Nanobody mutations against a Dyadobacter NlpE N-terminal domain-containing protein

Target, the NlpE N-terminal domain-containing protein from Dyadobacter: MKKFIWLPFLVLASWAASGWNKPGHVVSPEPEIFVAATPCDAVPRHLLAIPTDLDCEMIKWRLTLRRDPRNLGRDDFKLQYTYGMTRPGTQGFMNDGFSKEISGKWVISKNTGKLPGKQVFTLQPATSQYPIVLLQMSDRMLHLLDTQGNLMIGNAGFSYTFNKQNANL

Starting nanobody (VHH), numbered sequentially along the chain: QVQLQESGGGLVQAGGSLRLSCKASGIILSISNVTWYRQAPGKERELVALILINGIDGTVDSVKGRFTISRDNVQNTVYLEMNNLKPEDTAVYYCNAFDPSTRRSYWGQGTQVTVSS

A model of the two together, with the target as the first chain:
Amino acid sequence: MKKFIWLPFLVLASWAASGWNKPGHVVSPEPEIFVAATPCDAVPRHLLAIPTDLDCEMIKWRLTLRRDPRNLGRDDFKLQYTYGMTRPGTQGFMNDGFSKEISGKWVISKNTGKLPGKQVFTLQPATSQYPIVLLQMSDRMLHLLDTQGNLMIGNAGFSYTFNKQNANL
Amino acid sequence: QVQLQESGGGLVQAGGSLRLSCKASGIILSISNVTWYRQAPGKERELVALILINGIDGTVDSVKGRFTISRDNVQNTVYLEMNNLKPEDTAVYYCNAFDPSTRRSYWGQGTQVTVSS
Repeated sequence: MKKFIWLPFLVLASWAASGWNKPGHVVSPEPEIFVAATPCDAVPRHLLAIPTDLDCEMIKWRLTLRRDPRNLGRDDFKLQYTYGMTRPGTQGFMNDGFSKEISGKWVISKNTGKLPGKQVFTLQPATSQYPIVLLQMSDRMLHLLDTQGNLMIGNAGFSYTFNKQNANL
Repeated sequence: QVQLQESGGGLVQAGGSLRLSCKASGIILSISNVTWYRQAPGKERELVALILINGIDGTVDSVKGRFTISRDNVQNTVYLEMNNLKPEDTAVYYCNAFDPSTRRSYWGQGTQVTVSS
């Protein structure tokens, strides 16, 4: 009186895991570039330290944003801007304008006080305590906010909208 | 006289959590721009997170999803919640409050955060 128990050979199913795991193939993000031609109003003069008594009609902005989670501390921006009086009948400057560059760190938030559910980019210049705050209108458009979180309003010739450059066109 | 006091630092194992506090006197944080910075030995001070007037807030990309900044206006205190801590987060953490009406900036003394592997 004793039964032999036949255990069937269990075939271990192993999953070759991972068509989704491509080791060593990480795509580095390219910097994003946004450009604008804005009025030279009091708010941007304050943010950019443009003298209030200087003759100025237009500011051209070139904003470079870098983001790479693999490279710690690489959340930086570079802002190149040129300002001054326009040459009549052109989009250029009298005497080439005045050119400056500032840089620092930037952050993204999903929640603004007056614009709940919108994403903003906040630029913290290394040389200034005044943040530059841009509402993300789309993946290709940013818009400058004033110090109270309202949209800046342009004029007939210039807006406060920044447009993403097409790096591959 | 304006004073900022950071607290809540300490030693924690990797994957752990800490909550830093920046409590103010002599300045109202609900009408100030408040920024957390950190400085590791031999490195420059770097931005970590900020919270602006009107509640606009954010964090640098290296801590996004792990760190959260918030403000308690009743306690006149700003918090930095730090989750899933890594050895790379080891630093002295400083709060800065900037009053745009006076154009003055104030620093706390800092609090040490040490993350062991």

All structures and binding outcomes here were predicted, and none was checked by experiment.

1. Carrying L50F and I56V in CDR2, the binder was predicted to interact more weakly than the starting design. One mutation added an aromatic ring and the other removed a carbon, but neither design could be placed confidently on the target, so no contacts explained the drop.

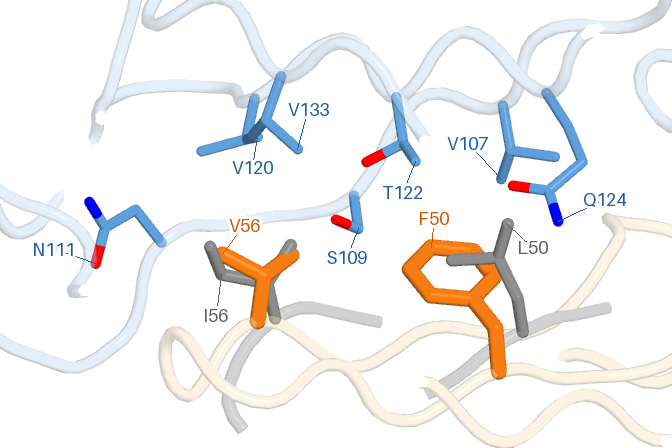
L50F and I56V, with old side chains gray, new ones orange, and target residues including V107, V120 and T122 blue. Only one of the repeated predictions is pictured each time, with dashes for its possible hydrogen bonds; the description keeps to bonds found in a majority of the models.

2. With G58Q in CDR2 and S105Y in CDR3, the binder was expected to bind less strongly. Both added bulk and hydrogen-bonding groups, yet the binding mode stayed uncertain, and their effects could not be separated.

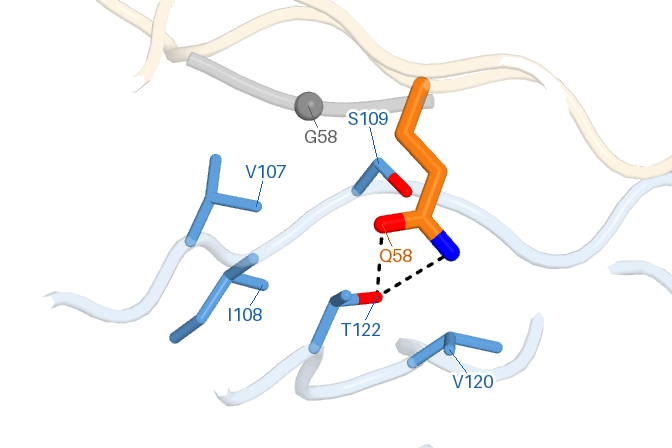
G58Q near target V107, S109 and T122.

3. T59I in CDR2 was computed to be roughly affinity-neutral. Trading a hydroxyl for more hydrocarbon produced no reliable pose, and the starting sequence remained the working design.

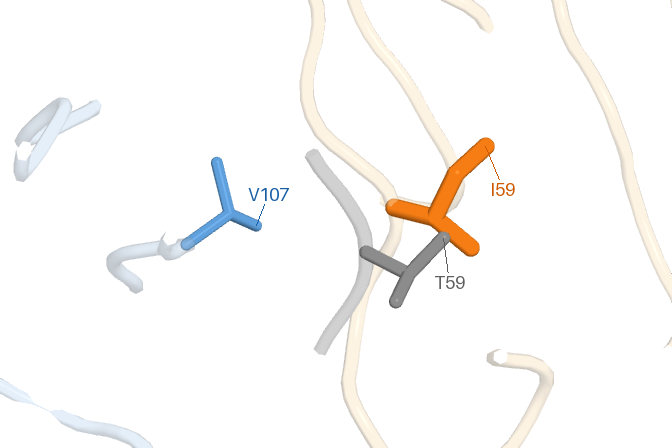
T59I beside target V107.

4. L52V in CDR2 with S105A in CDR3 seemed to hurt predicted binding. The pair shortened a hydrophobic side chain and removed a hydroxyl, but there was no dependable interface from which to read a cause.

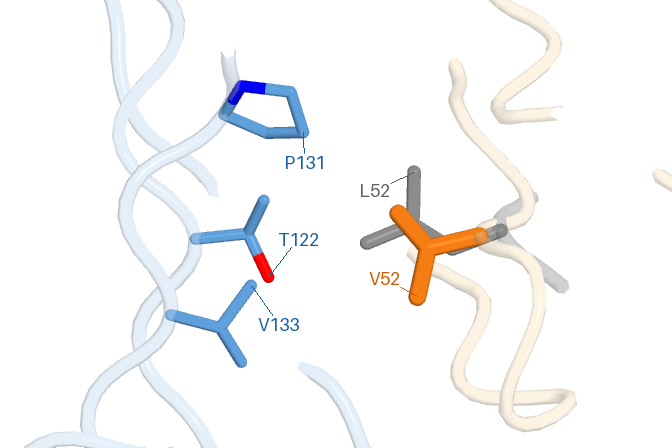
L52V near target T122, P131 and V133.

5. After F98Y and R103K in CDR3, predicted affinity diminished. These conservative swaps kept the ring and the positive charge, respectively. The binder's placement remained unresolved, leaving the loss unexplained.

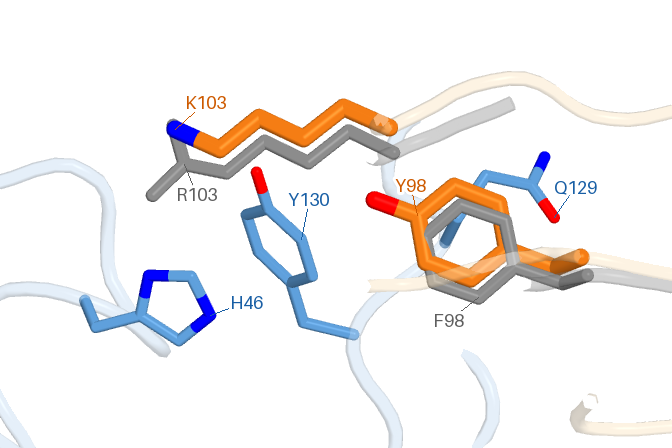
F98Y and R103K with target H46, Q129 and Y130.

6. Carrying F98L, the binder formed a stronger predicted interaction than the working design. A confident pose emerged, with L98 resting against target loop residue Y130. A branched aliphatic side chain plausibly fitted beside that tyrosine better than a rigid phenyl ring. This became the working design.

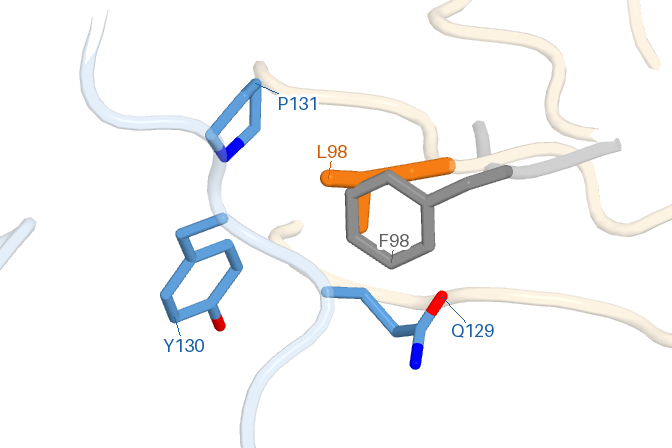
F98L with target Q129, Y130 and P131.

7. With I56V and L98M, the binder was expected to bind far less strongly. Binder I56 had packed against target V120, and L98 against target Y130, but the variant had no reliable pose. Both swaps stayed hydrophobic, suggesting that shape mattered, though neither could be blamed alone.

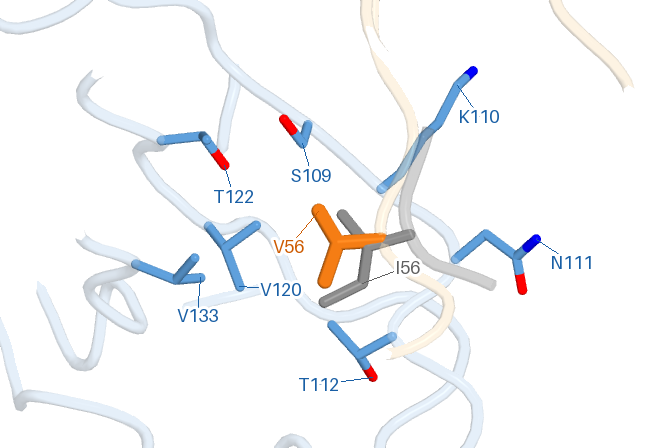
I56V near target N111, V120 and V133.

8. G58L was computed to be strongly affinity-reducing. The glycine had only grazed target strand residues V107 and S109, and with leucine the pose became uncertain. CDR2 may have lain too close to that strand to admit a bulky side chain.

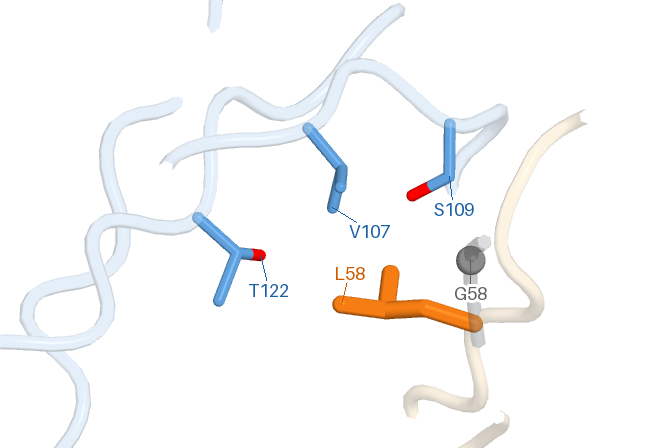
G58L with target V107, S109 and T122.

9. G58S seemed to hurt predicted binding badly. Glycine's light contact with target V107 and S109 again gave way to an unresolved pose. Since even serine was costly, the position probably needed either glycine's minimal size or its backbone freedom.

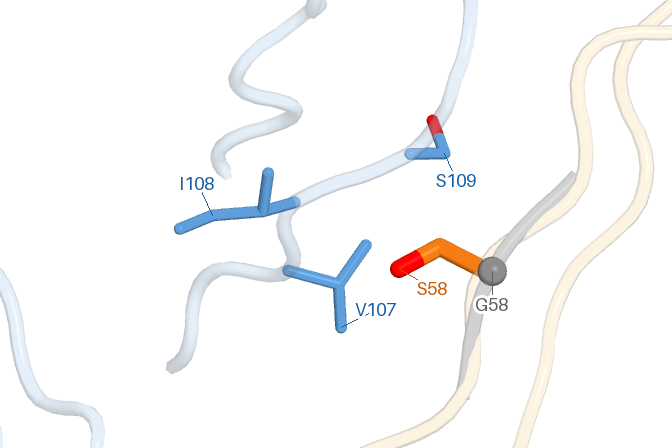
G58S laid onto the earlier design's pose, beside target V107, I108 and S109.

10. After I53L and I56L in CDR2, predicted affinity fell sharply. Binder I53 had brushed target T147 and Q148, while I56 had sat against target V120; the variant could not be placed confidently. Leucine and isoleucine are isomers, so branching presumably mattered at one or both positions.

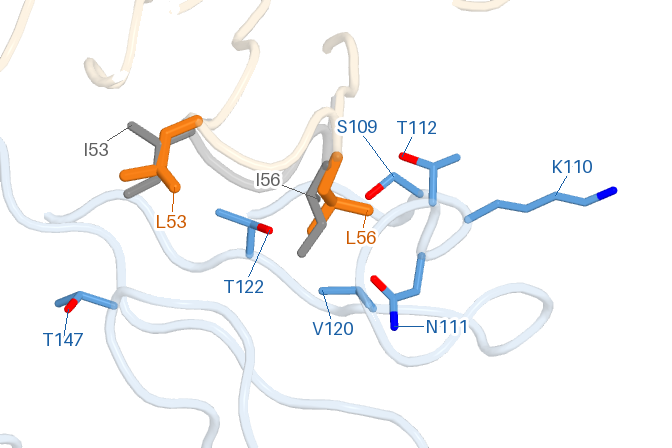
I53L and I56L laid onto the earlier design's pose, near target N111, V120 and T147.

11. Carrying D57E in CDR2 and P100L in CDR3, the binder formed a stronger modelled interaction. Position 57 exchanged a backbone hydrogen bond to target S109 for light contact with target I108 and S109. L100 just reached target T147, where proline had made no steady contact. Framework residue V60 also gained packing against target V107, and binder D61 a backbone hydrogen bond to target D75, so the benefit may have come from how the whole binder settled. Both mutations were carried forward.

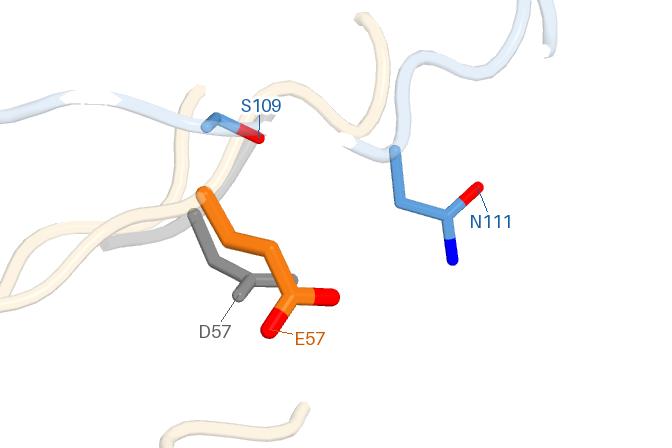
D57E beside target S109 and N111.

12. With N33K in CDR1 and N54R in CDR2, the binder was expected to bind less strongly. N33 had skimmed target P131; K33 packed against it and hydrogen-bonded to target Q124 and the Q129 backbone. N54 had grazed target G113, Q148 and G149; R54 packed against Q148 and bonded to its backbone, but brought positive charge near target K114. That repulsion, or binder S62 losing contact with target L72, may have outweighed the new bonds.

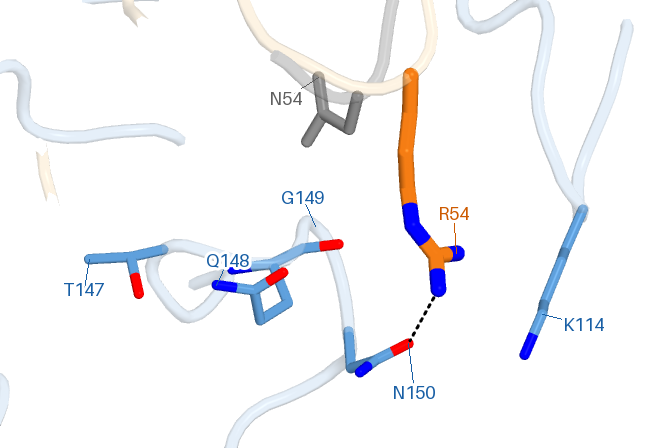
N54R near target K114, Q148 and G149.

13. S105D was computed to be affinity-reducing. Aspartate packed against target Q129 as serine had, so the local contacts did not explain the result. Elsewhere, binder D61 stopped packing against target D75, and binder K64 no longer lay near the like charge of target R67.

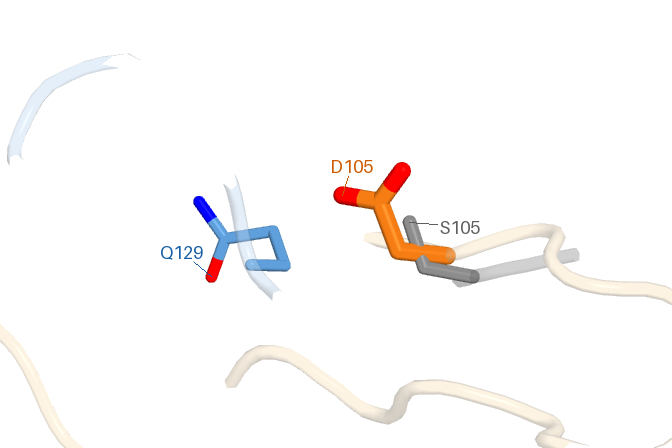
S105D beside target Q129.

14. I53G with N54P seemed to help predicted binding. Position 53 gave up its faint contact with target T147 and Q148, while P54 packed against target Q148 and G149, which asparagine had only brushed. Binder G55 gained a backbone-to-backbone hydrogen bond with target T112, although D61 lost its contacts with target D75. Flexible glycine beside rigid proline may have reshaped the CDR2 turn to suit these loops. The pair joined the working design.

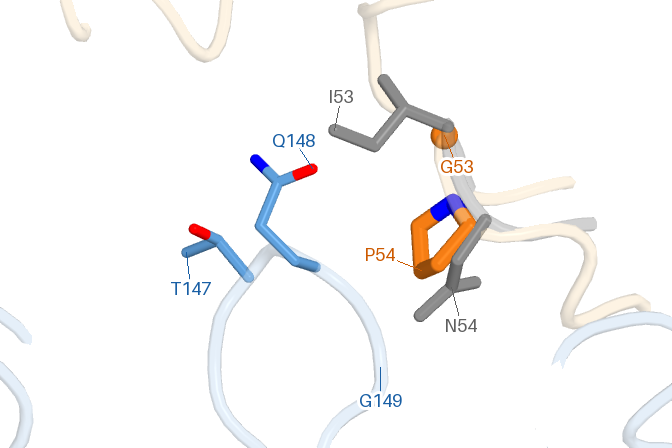
I53G and N54P with target T147, Q148 and G149.

15. After L50Y and L98P, predicted affinity dropped far below that of the working design. L50 had lain against target V107 and T122, and L98 against target Y130; now no convincing pose remained. Tyrosine could have crowded the strands, or proline could have distorted CDR3.

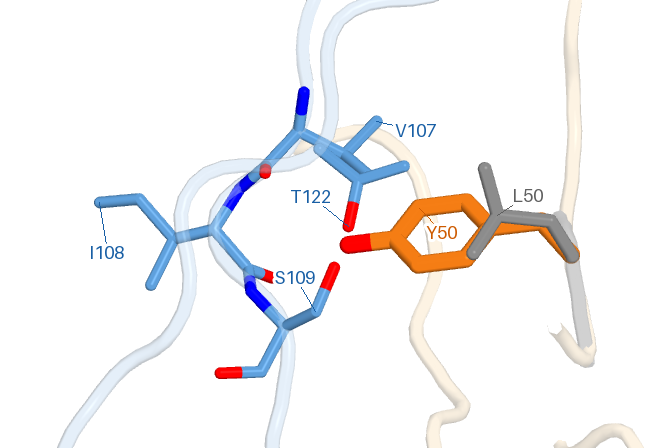
L50Y laid onto the earlier design's pose, near target V107, S109 and T122.

16. Carrying L98R, the binder formed a far weaker predicted interaction. Arginine kept the packing against target Y130 and added a hydrogen bond to the backbone of target S128. However, binder Y37, N96 and S105 all lost their contacts with target Q129, suggesting that the long, charged side chain disrupted a cluster that leucine had accommodated.

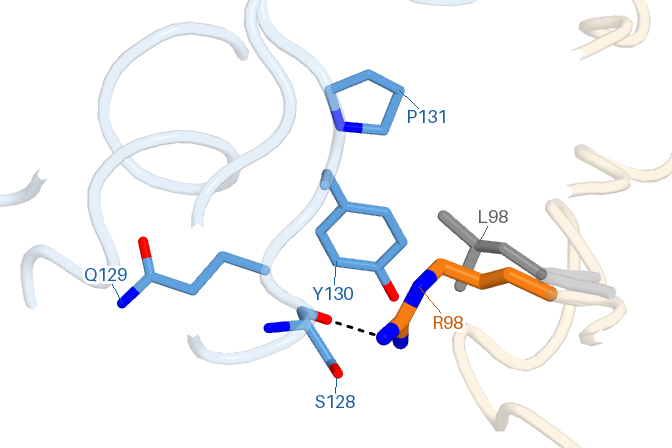
L98R with target S128, Q129 and Y130.

17. With L52V and L98R, the binder was expected to bind far less strongly. The leucines had packed against target P131 and Y130, respectively, and the variant had no trustworthy pose. L98R had been very damaging alone, so the contribution of L52V was unclear.

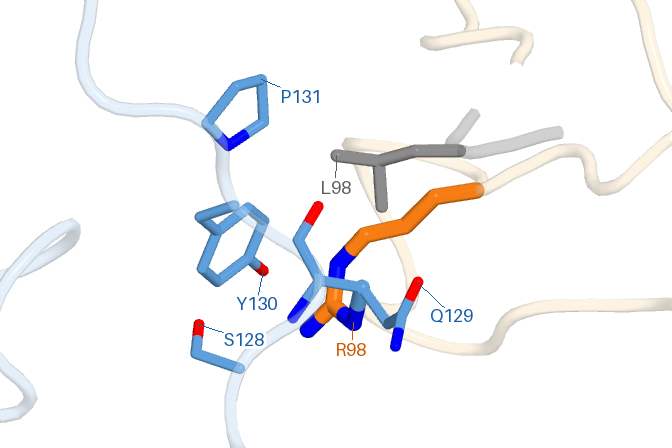
L98R near target Q129, Y130 and P131.

18. G55F in CDR2 was computed to be affinity-reducing. F55 kept glycine's hydrogen bonds with target T112, added a backbone bond with target G113, and packed against target Q148 and G149. Binder P54 and I56 gained backbone bonds to target T112, and I56 reached target V133. But P54 lost its own packing against Q148 and G149, so the ring may have displaced a more useful contact.

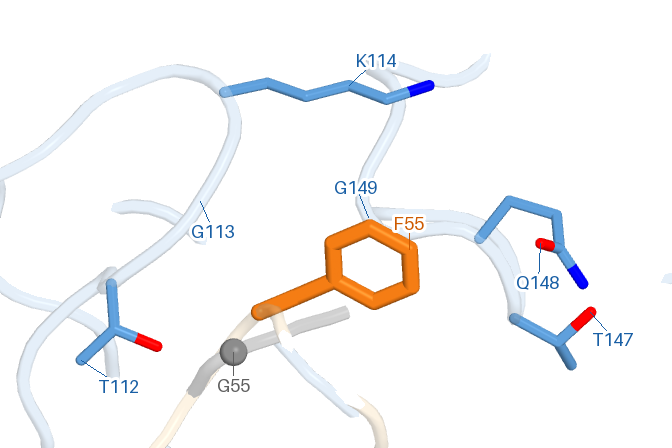
G55F near target T112, G113, Q148 and G149.

The best design came from trial 14 and carried I53G, N54P, D57E, F98L and P100L. Its predicted binding was far better than that of the start, with moderate confidence in the interface.

Final sequence: QVQLQESGGGLVQAGGSLRLSCKASGIILSISNVTWYRQAPGKERELVALILGPGIEGTVDSVKGRFTISRDNVQNTVYLEMNNLKPEDTAVYYCNALDLSTRRSYWGQGTQVTVSS

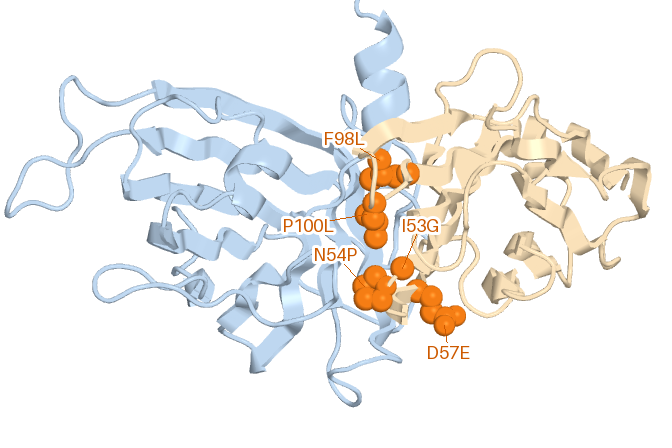
The final complex, with the target pale blue, the binder pale orange, and side chains that differ from the start as orange spheres.

The predictions favored a binder that gripped the target's Q129–P131 loop. Leucine at binder position 98, against target Y130, was the only gain traced to a single mutation. Around it, binder Y37, N96 and S105 offered neutral polar side chains to target Q129, L52 covered target P131, and R103 hydrogen-bonded to target H46 and Y130.

Along the target's strands, the favored side chains were aliphatic: binder L50 and V60 on target V107, and I56 on target N111 and V120, with glycine kept at 58. The G53–P54–G55 turn packed against target Q148 and G149 and bonded to the T112 backbone. E57 paired its backbone with target K110, and L100 rested on target T147, though those two were only tested together. Framework D61 added a salt bridge to target R67, despite lying near target D75.

The predictions argued against side chains at binder position 58, arginine at 98, aspartate at 105 and phenylalanine at 55. Paired mutations also cast doubt on replacing I56 or placing positive charge near target K114. Extra hydrogen bonds were no guarantee of better predicted binding when existing packing was lost.